Student: The target is an HTH merR-type domain-containing protein.

Target sequence: MLDPGSNRELPPIPAKRYFTIGEVSELCDVKPHVLRYWETEFPSLEPVKRRGNRRYYQRHDVLMVRQIRGLLYEQGYTIGGARLRLEGDGAKSESALSNQIIKQVRMELEEVLQLLRR

Starting minibinder sequence: HKEEEEKKEKDRKEGEETIKFLHPAFSKGEITKKYAEMLLNVAKKSSLEVKKRILNILYLFDSLNPELFDVVEETQKEVEAAQ

The predicted pose of the binder on its target:
Amino acid sequence: MLDPGSNRELPPIPAKRYFTIGEVSELCDVKPHVLRYWETEFPSLEPVKRRGNRRYYQRHDVLMVRQIRGLLYEQGYTIGGARLRLEGDGAKSESALSNQIIKQVRMELEEVLQLLRR
Amino acid sequence: HKEEEEKKEKDRKEGEETIKFLHPAFSKGEITKKYAEMLLNVAKKSSLEVKKRILNILYLFDSLNPELFDVVEETQKEVEAAQ
Repeated sequence: MLDPGSNRELPPIPAKRYFTIGEVSELCDVKPHVLRYWETEFPSLEPVKRRGNRRYYQRHDVLMVRQIRGLLYEQGYTIGGARLRLEGDGAKSESALSNQIIKQVRMELEEVLQLLRR
Repeated sequence: HKEEEEKKEKDRKEGEETIKFLHPAFSKGEITKKYAEMLLNVAKKSSLEVKKRILNILYLFDSLNPELFDVVEETQKEVEAAQ
């Protein structure tokens, strides 16, 4: 089992497009029932339904779960505080999500550069 | 022999220059099909580990711009073939 702790101790996110709630639970060290609760409390966390009526998370959802985990468990936010932090820029909500994804893209590009230079 | 190692080094340097070009564009949010195809070309000439990292990037792009699905799908095939 992964120790409860910072996001930096979490396993690498596999190169996959869709993740089941069980996979997200393992990748983020968050119990599935907590993830379901967060779906109701964080509007930006919207898993999609695929064939068979299964709920699937996309990669950006996994990153969002990790951000929520960090706000609640590492930075001491309440649920309401974390929601406000993620939604605090209401008209900027789409921009804030895009900036988070762009930040991750930038980090991945820098990792690719390091691998190529080696 | 030497020719193979020179081609490998050339591919690595070309990949590095491509990524350096794309870094500021992606930092500004310029996510186009042409740039995604440049990533795919780097992935084709690269190790499995690099292919997987590029696929991660393309999955993030797919979240933002579904027009890129063909490039994502082709990159998935590159990773699967190299495993």

The structures, and every judgment that a change strengthens, weakens or preserves binding, are computed rather than measured.

The first candidate is R53A. Binder Arg53, in helix 3, forms a salt bridge with target Glu108 and rests against Glu111 and Val112. What happens?

Tutor: The change is expected to enhance affinity, and this becomes the working design. Ala53 only grazes target Val112 and Leu115, but binder Ile54 now meets Val112, binder Lys20 reaches Leu113, and binder Asn56 adds a backbone hydrogen bond with target Arg59. Removing the long side chain may let its neighbors settle closer, outweighing the lost salt bridge.

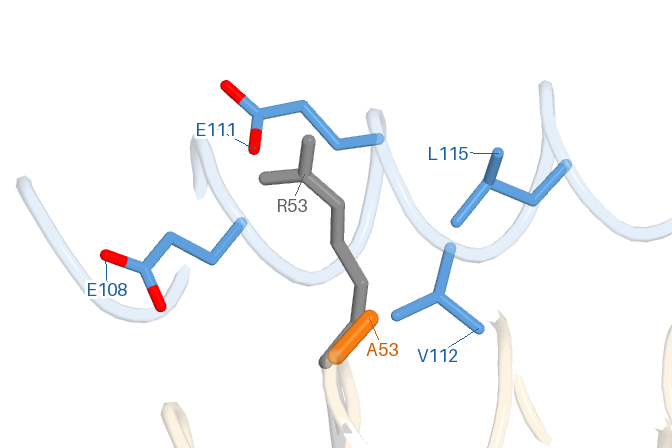
R53A beside target Glu108, Glu111, Val112 and Leu115, with the old side chain gray, the new one orange and target residues blue. Each close-up shows one of several predicted models, with close polar atoms joined by dashes; the discussion ignores those that don't recur across predictions.

Student: In helix 1, binder His23 touches target Arg106 and Leu109 and hydrogen bonds to Glu110. How does H23L fare?

Tutor: Predicted affinity is about the same, so His23 stays. Leucine lies against all three residues without the hydrogen bond, which suggests that bond is dispensable.

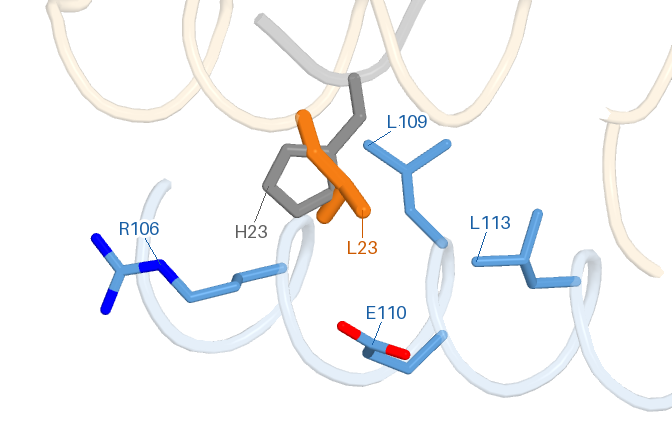
H23L with target Arg106, Leu109, Glu110 and Leu113.

Student: What about D62A/Q76R? Binder Asp62, in helix 3, forms a salt bridge with Arg17 in a target loop, which binder Gln76 in helix 4 just brushes.

Tutor: The pair is expected to preserve affinity and is not carried forward. Neither new residue holds a steady target contact. Binder Leu55 gains target Ala15, while a few contacts elsewhere lapse, including binder Val72 with Arg17. The salt bridge appears not to be essential.

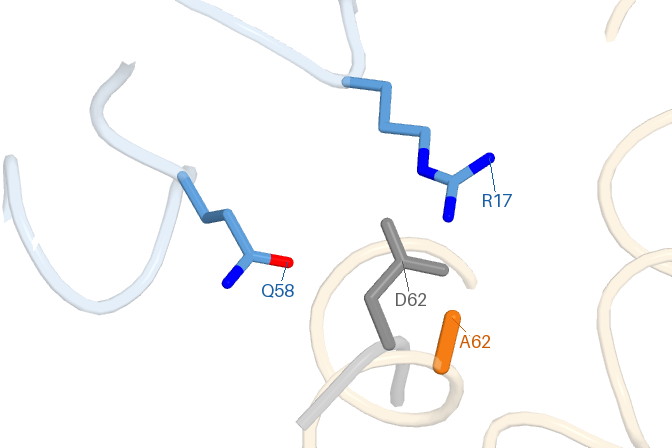
D62A near target Arg17 and Gln58.

Student: Binder Tyr59, in helix 3, lies across target Ala15, Lys16, Arg17 and Arg59. What does Y59H do?

Tutor: It is expected to reduce affinity, so tyrosine remains. Histidine hydrogen bonds to the backbone of target Lys16 but loses Ala15, and binder Asn56 gives up a hydrogen bond to target Arg59. The larger ring probably covers this loop better.

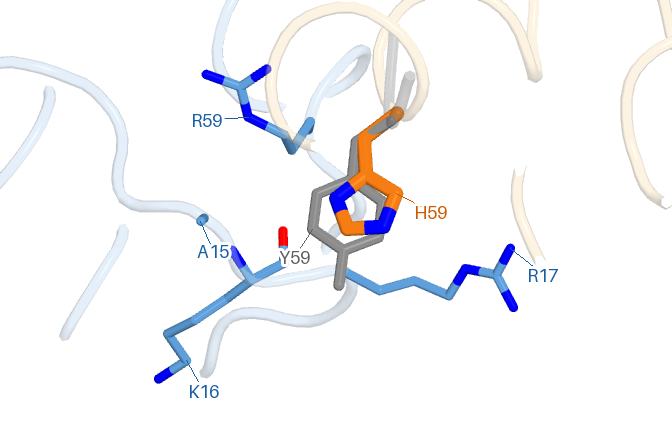
Y59H against target Ala15, Lys16, Arg17 and Arg59.

Student: And R12V/D62S? Binder Arg12, in helix 1, touches target Leu116 and hydrogen bonds to its backbone, while binder Asp62 pairs with target Arg17.

Tutor: Little difference in affinity is expected, and the working design stands. Val12 still touches Leu116, Ser62 has no lasting partner, and binder Glu16 picks up target Leu113 and Leu116. The gains and losses may simply balance.

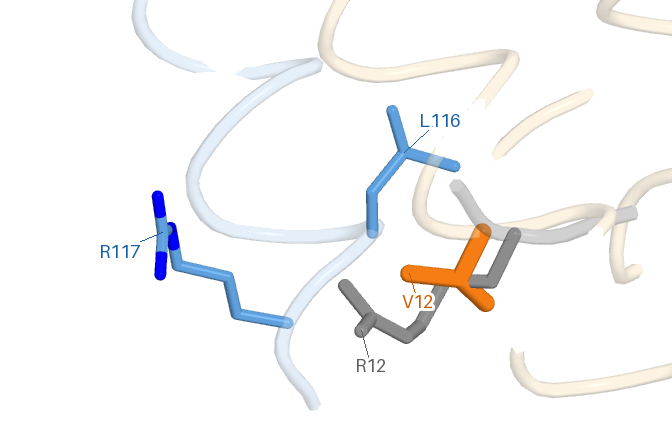
R12V beside target Leu116 and Arg117.

Student: Next is K20L/S63L. Binder Lys20, in helix 1, touches target Leu113 near the similarly charged Arg117. Binder Ser63, in helix 3, sits against target His60 and hydrogen bonds to it.

Tutor: Together they are expected to reduce affinity, and neither is kept. Leu20 retains Leu113, while the binder's new Leu63 meets target His60 and Ile101 without the hydrogen bond. Losing that bond could cost more than relieving the charge repulsion gains, though this candidate cannot separate the two changes.

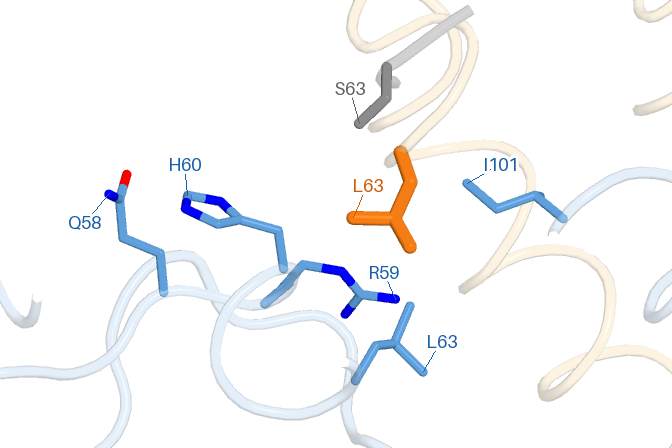
S63L among target Gln58, Arg59, His60, Leu63 and Ile101.

Student: Binder Ile57, in helix 3, rests on target Glu108 and Leu109. What comes of I57K?

Tutor: A large reduction in affinity is expected, so it is set aside. No reliable bound arrangement emerges, leaving no new contacts to describe. Although lysine could in principle pair with Glu108, burying its charge beside Leu109 is probably costly.

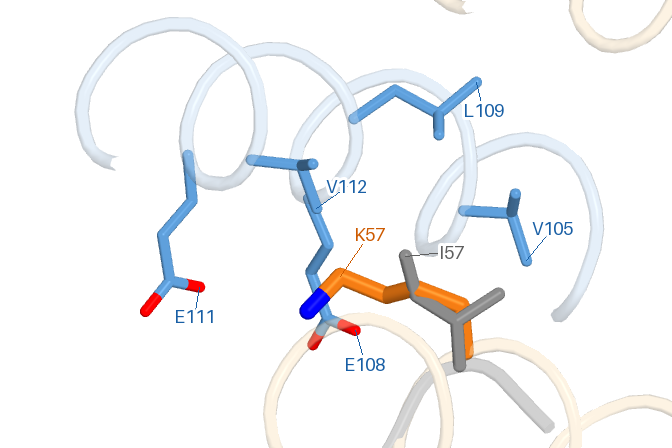
I57K with target Val105, Glu108, Leu109 and Val112.

Student: How about I19H? Binder Ile19, in helix 1, contacts target Leu109, Val112 and Leu113.

Tutor: This is expected to reduce affinity sharply, and Ile19 stays. The binder cannot be placed on the target with confidence. A flat, polar ring likely suits this patch of aliphatic side chains poorly.

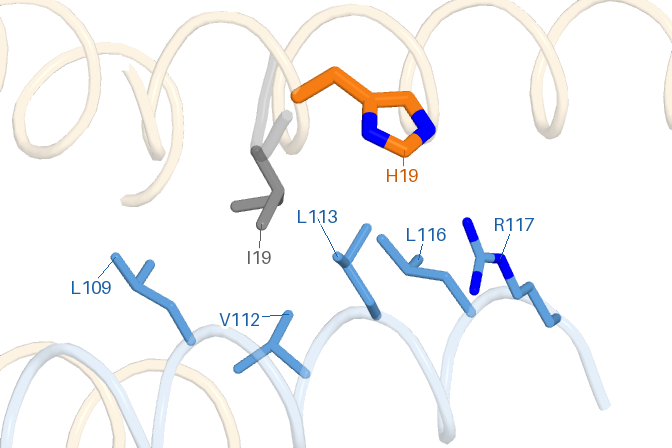
I19H laid onto the earlier design's pose, with target Leu109, Val112, Leu113 and Leu116.

Student: D62L replaces the binder aspartate that pairs with target Arg17. What is the result?

Tutor: Enhanced affinity is expected, and the working design now carries R53A/D62L. Leu62 lies against Arg17 and binder Leu55 gains target Ala15, though some contacts elsewhere fade. Arginine offers a hydrocarbon stem as well as a charge, and leucine may exploit it. The shorter alanine and serine, in their paired candidates, make no such contact.

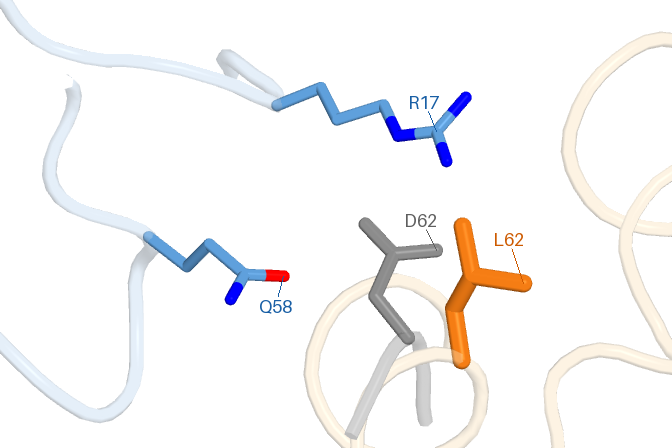
D62L beside target Arg17 and Gln58.

Student: Consider F26V/I57V. Binder Phe26, in helix 1, touches target Val105 and Leu109, and binder Ile57 touches Glu108 and Leu109.

Tutor: This candidate is expected to enhance affinity greatly, and both changes join the working design. Val26 keeps only Leu109, Val57 keeps both partners, and binder Leu60 gains target Glu108. Smaller nonpolar side chains may let the helices nest better, but the contacts hardly explain so large an effect, and neither change can be credited alone.

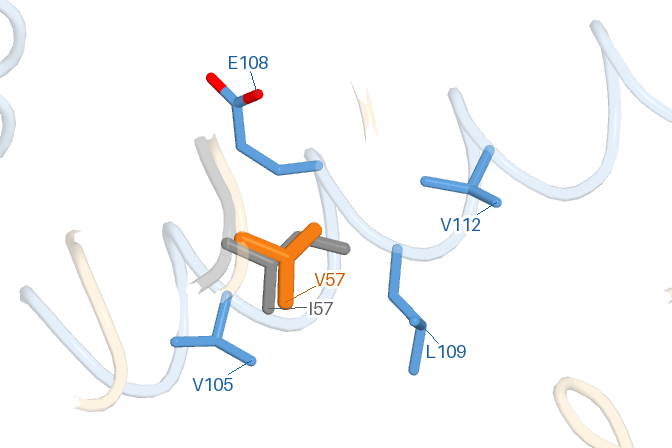
I57V with target Val105, Glu108, Leu109 and Val112.

Student: What of I19Y/L60D? Binder Ile19 sits on target Leu109, Val112 and Leu113. Binder Leu60, in helix 3, is surrounded by target Arg59, His60, Leu63, Gln104, Val105 and Glu108.

Tutor: Predicted affinity falls steeply, so both are dropped. There is no trustworthy model of the complex. Tyrosine may crowd its patch, and aspartate would put a negative charge among nonpolar groups near Glu108. Either could be responsible.

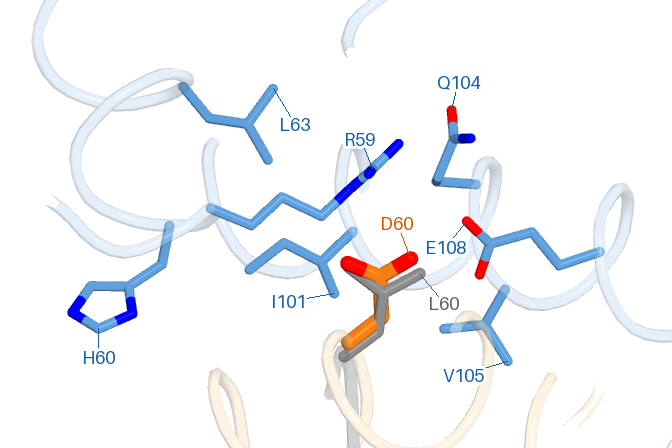
L60D among target Arg59, His60, Leu63, Gln104, Val105 and Glu108.

Student: Binder Glu16, in helix 1, touches target Leu113 and Arg117, forming a salt bridge with the latter. Does E16I matter?

Tutor: It is expected to leave affinity about level, so Glu16 remains. Isoleucine contacts target Leu113, Leu116 and Arg117, perhaps making up for the salt bridge with nonpolar surface.

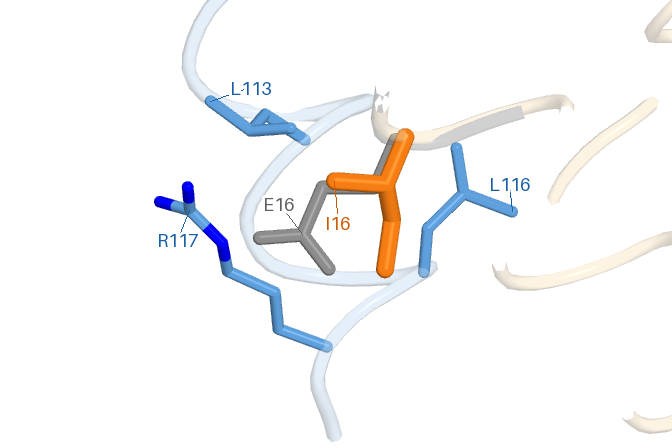
E16I against target Leu113, Leu116 and Arg117.

Student: And E16D, shortening that same glutamate beside target Leu113 and Arg117?

Tutor: Again no real shift in affinity is expected, and the working design is unchanged. Aspartate keeps the salt bridge but loses the packing. This position seems to accept either kind of interaction.

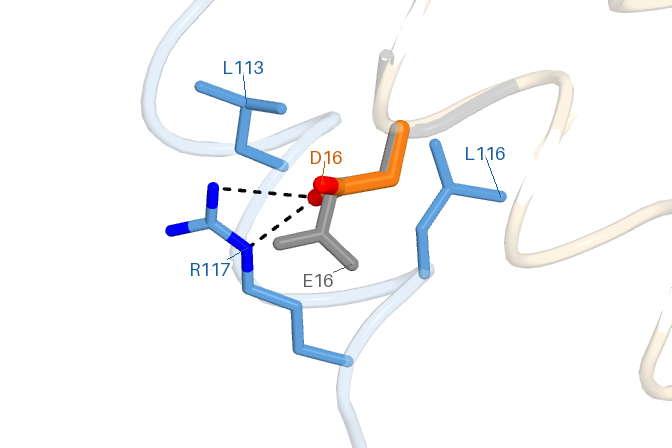
E16D near target Leu113, Leu116 and Arg117.

Student: What does I19V do where binder Ile19 meets target Leu109, Val112 and Leu113?

Tutor: Affinity is expected to hold steady, and isoleucine is retained. Valine touches target Leu109, Leu113 and Leu116, while binder Ala53 takes up Val112. Unlike histidine or tyrosine, it is branched and aliphatic, which is probably what this patch needs.

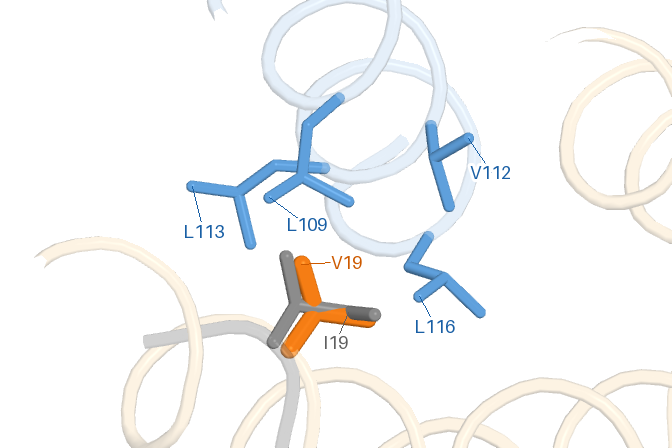
I19V with target Leu109, Val112, Leu113 and Leu116.

Student: In the working design, binder Arg12 leans on target Leu116. How does R12I compare?

Tutor: The two are about equal in predicted affinity, so Arg12 stays. Isoleucine only skims Leu116. Binder His23 gains packing with target Glu110, and binder Glu16 loses its packing with Arg117. Position 12 seems to contribute little.

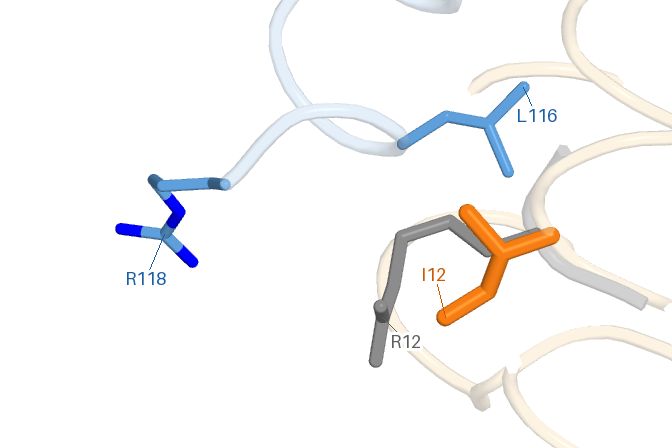
R12I near target Leu116 and Arg118.

Student: What about S63L alone, replacing the binder serine that hydrogen bonds to target His60?

Tutor: It is expected to reduce affinity greatly and is not adopted. Leucine touches target His60 and Ile101 but cannot make the bond. Binder Leu60 also loses His60, and binder Ser27 loses target Arg106. With the change isolated, the site appears to need a small polar residue, and S63L becomes the likelier cause of the K20L/S63L result.

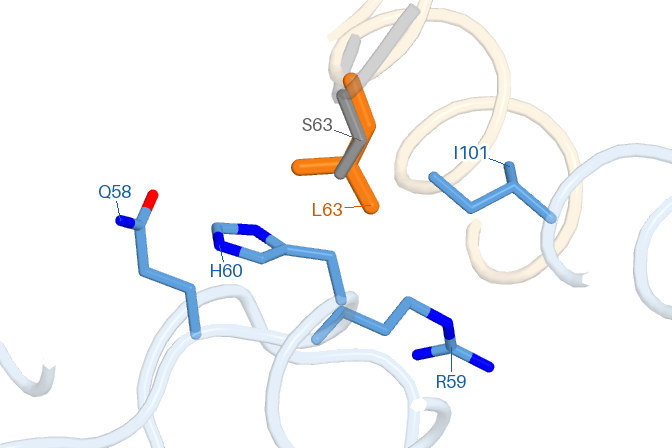
S63L beside target Gln58, Arg59, His60 and Ile101.

Student: Now L39A/L62K. Binder Leu39, in helix 2, makes only glancing contact with target Leu109, and binder Leu62 lies on target Arg17.

Tutor: A steep reduction in affinity is expected, so both leucines stay. Neither replacement keeps a stable target contact. Binder Ile19 loses Leu109, and binder Asn56 loses target Ala15 and its hydrogen bond to target Arg59. Lysine may be repelled by Arg17, and alanine may loosen the binder's core, but their shares cannot be told apart.

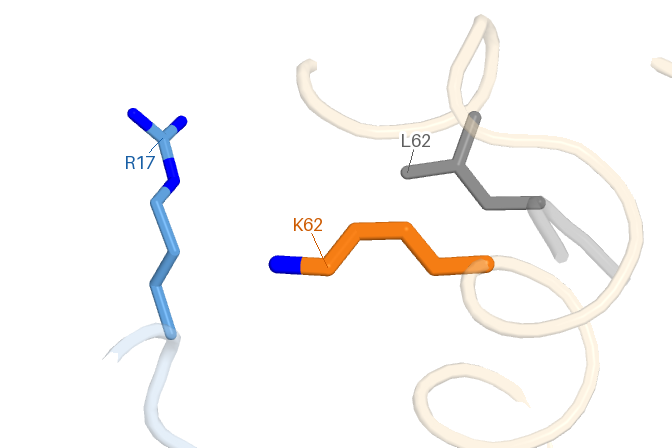
L62K with target Arg17.

Student: How does R12Y turn out, at the binder arginine resting on target Leu116?

Tutor: It is expected to preserve affinity, and the working design stands. Tyrosine also rests on Leu116. Such different side chains behaving alike suggests a permissive edge of the interface.

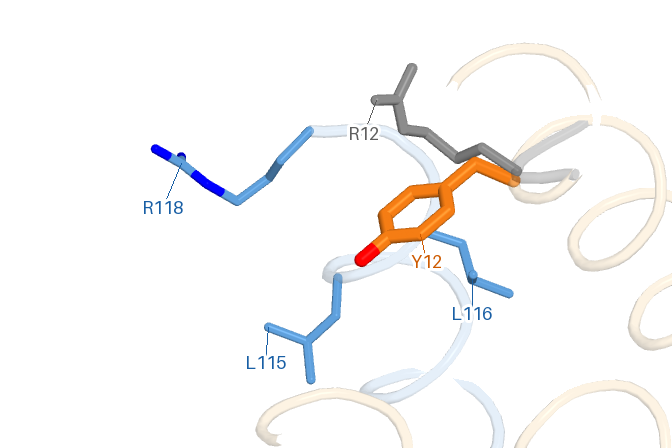
R12Y near target Leu115, Leu116 and Arg118.

Student: And L62Y/S63T? Binder Leu62 contacts target Arg17, and binder Ser63 hydrogen bonds to target His60.

Tutor: The pair is expected to reduce affinity severely, so it is left out. Tyr62 lies against Arg17 and hydrogen bonds to it. Thr63 touches target His60 and Ile101 but, despite its hydroxyl, lacks serine's bond. That resembles S63L and points toward position 63, although the tyrosine may contribute too.

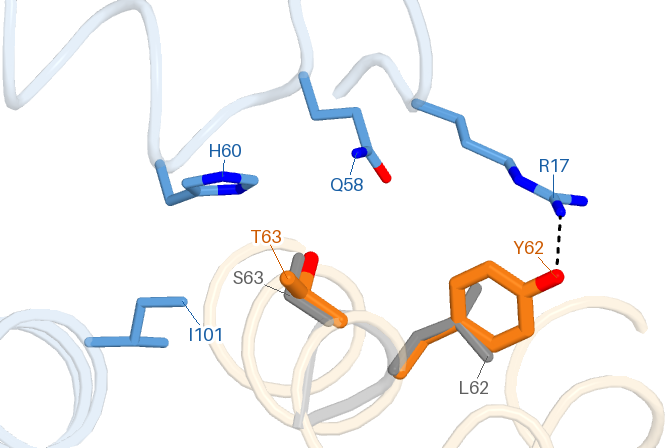
L62Y/S63T with target Arg17, Gln58, His60 and Ile101.

Student: Which design comes out best overall?

Tutor: The one carrying F26V/R53A/I57V/D62L, whose predicted affinity is far above that of the start and whose interface is modelled with confidence.

Its sequence is: HKEEEEKKEKDRKEGEETIKFLHPAVSKGEITKKYAEMLLNVAKKSSLEVKKAILNVLYLFLSLNPELFDVVEETQKEVEAAQ

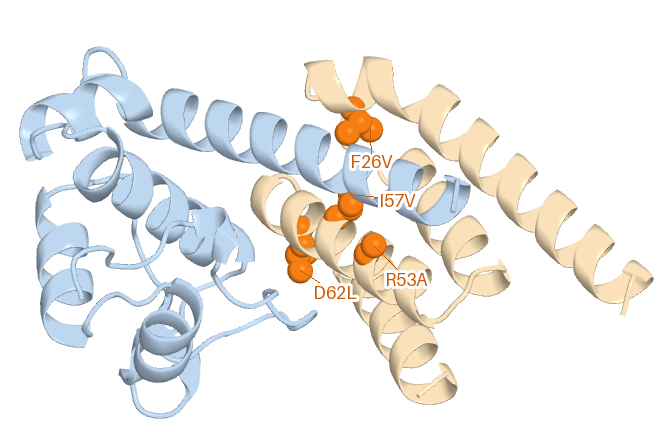
The whole final complex, with the target pale blue, the binder pale orange and the side chains that differ from the start as orange spheres.

Student: So what does this target want from a binder?

Tutor: The predictions favor compact nonpolar side chains along the target helix bearing Val105, Leu109, Val112 and Leu113. On the binder, that means isoleucine or valine at 19, valines at 26 and 57, which are judged only as a pair, and leucine at 60. At binder position 53, alanine is preferred to arginine even at the price of a salt bridge.

Against the target loop from Ala15 to Arg17, they favor binder Tyr59 and Leu62. Nearby, binder Asn56 hydrogen bonds to target Arg59, and the small binder Ser63 to target His60. Binder positions 12, 16 and 23 tolerate the alternatives tried.

The predictions argue against lysine at binder position 57, histidine at 19 or 59, and leucine at 63. With less certainty, because they come from paired changes, they also disfavor tyrosine at 19, alanine at 39, aspartate at 60, lysine or tyrosine at 62, and threonine at 63. Overall, a close fit seems to count for more here than salt bridges do.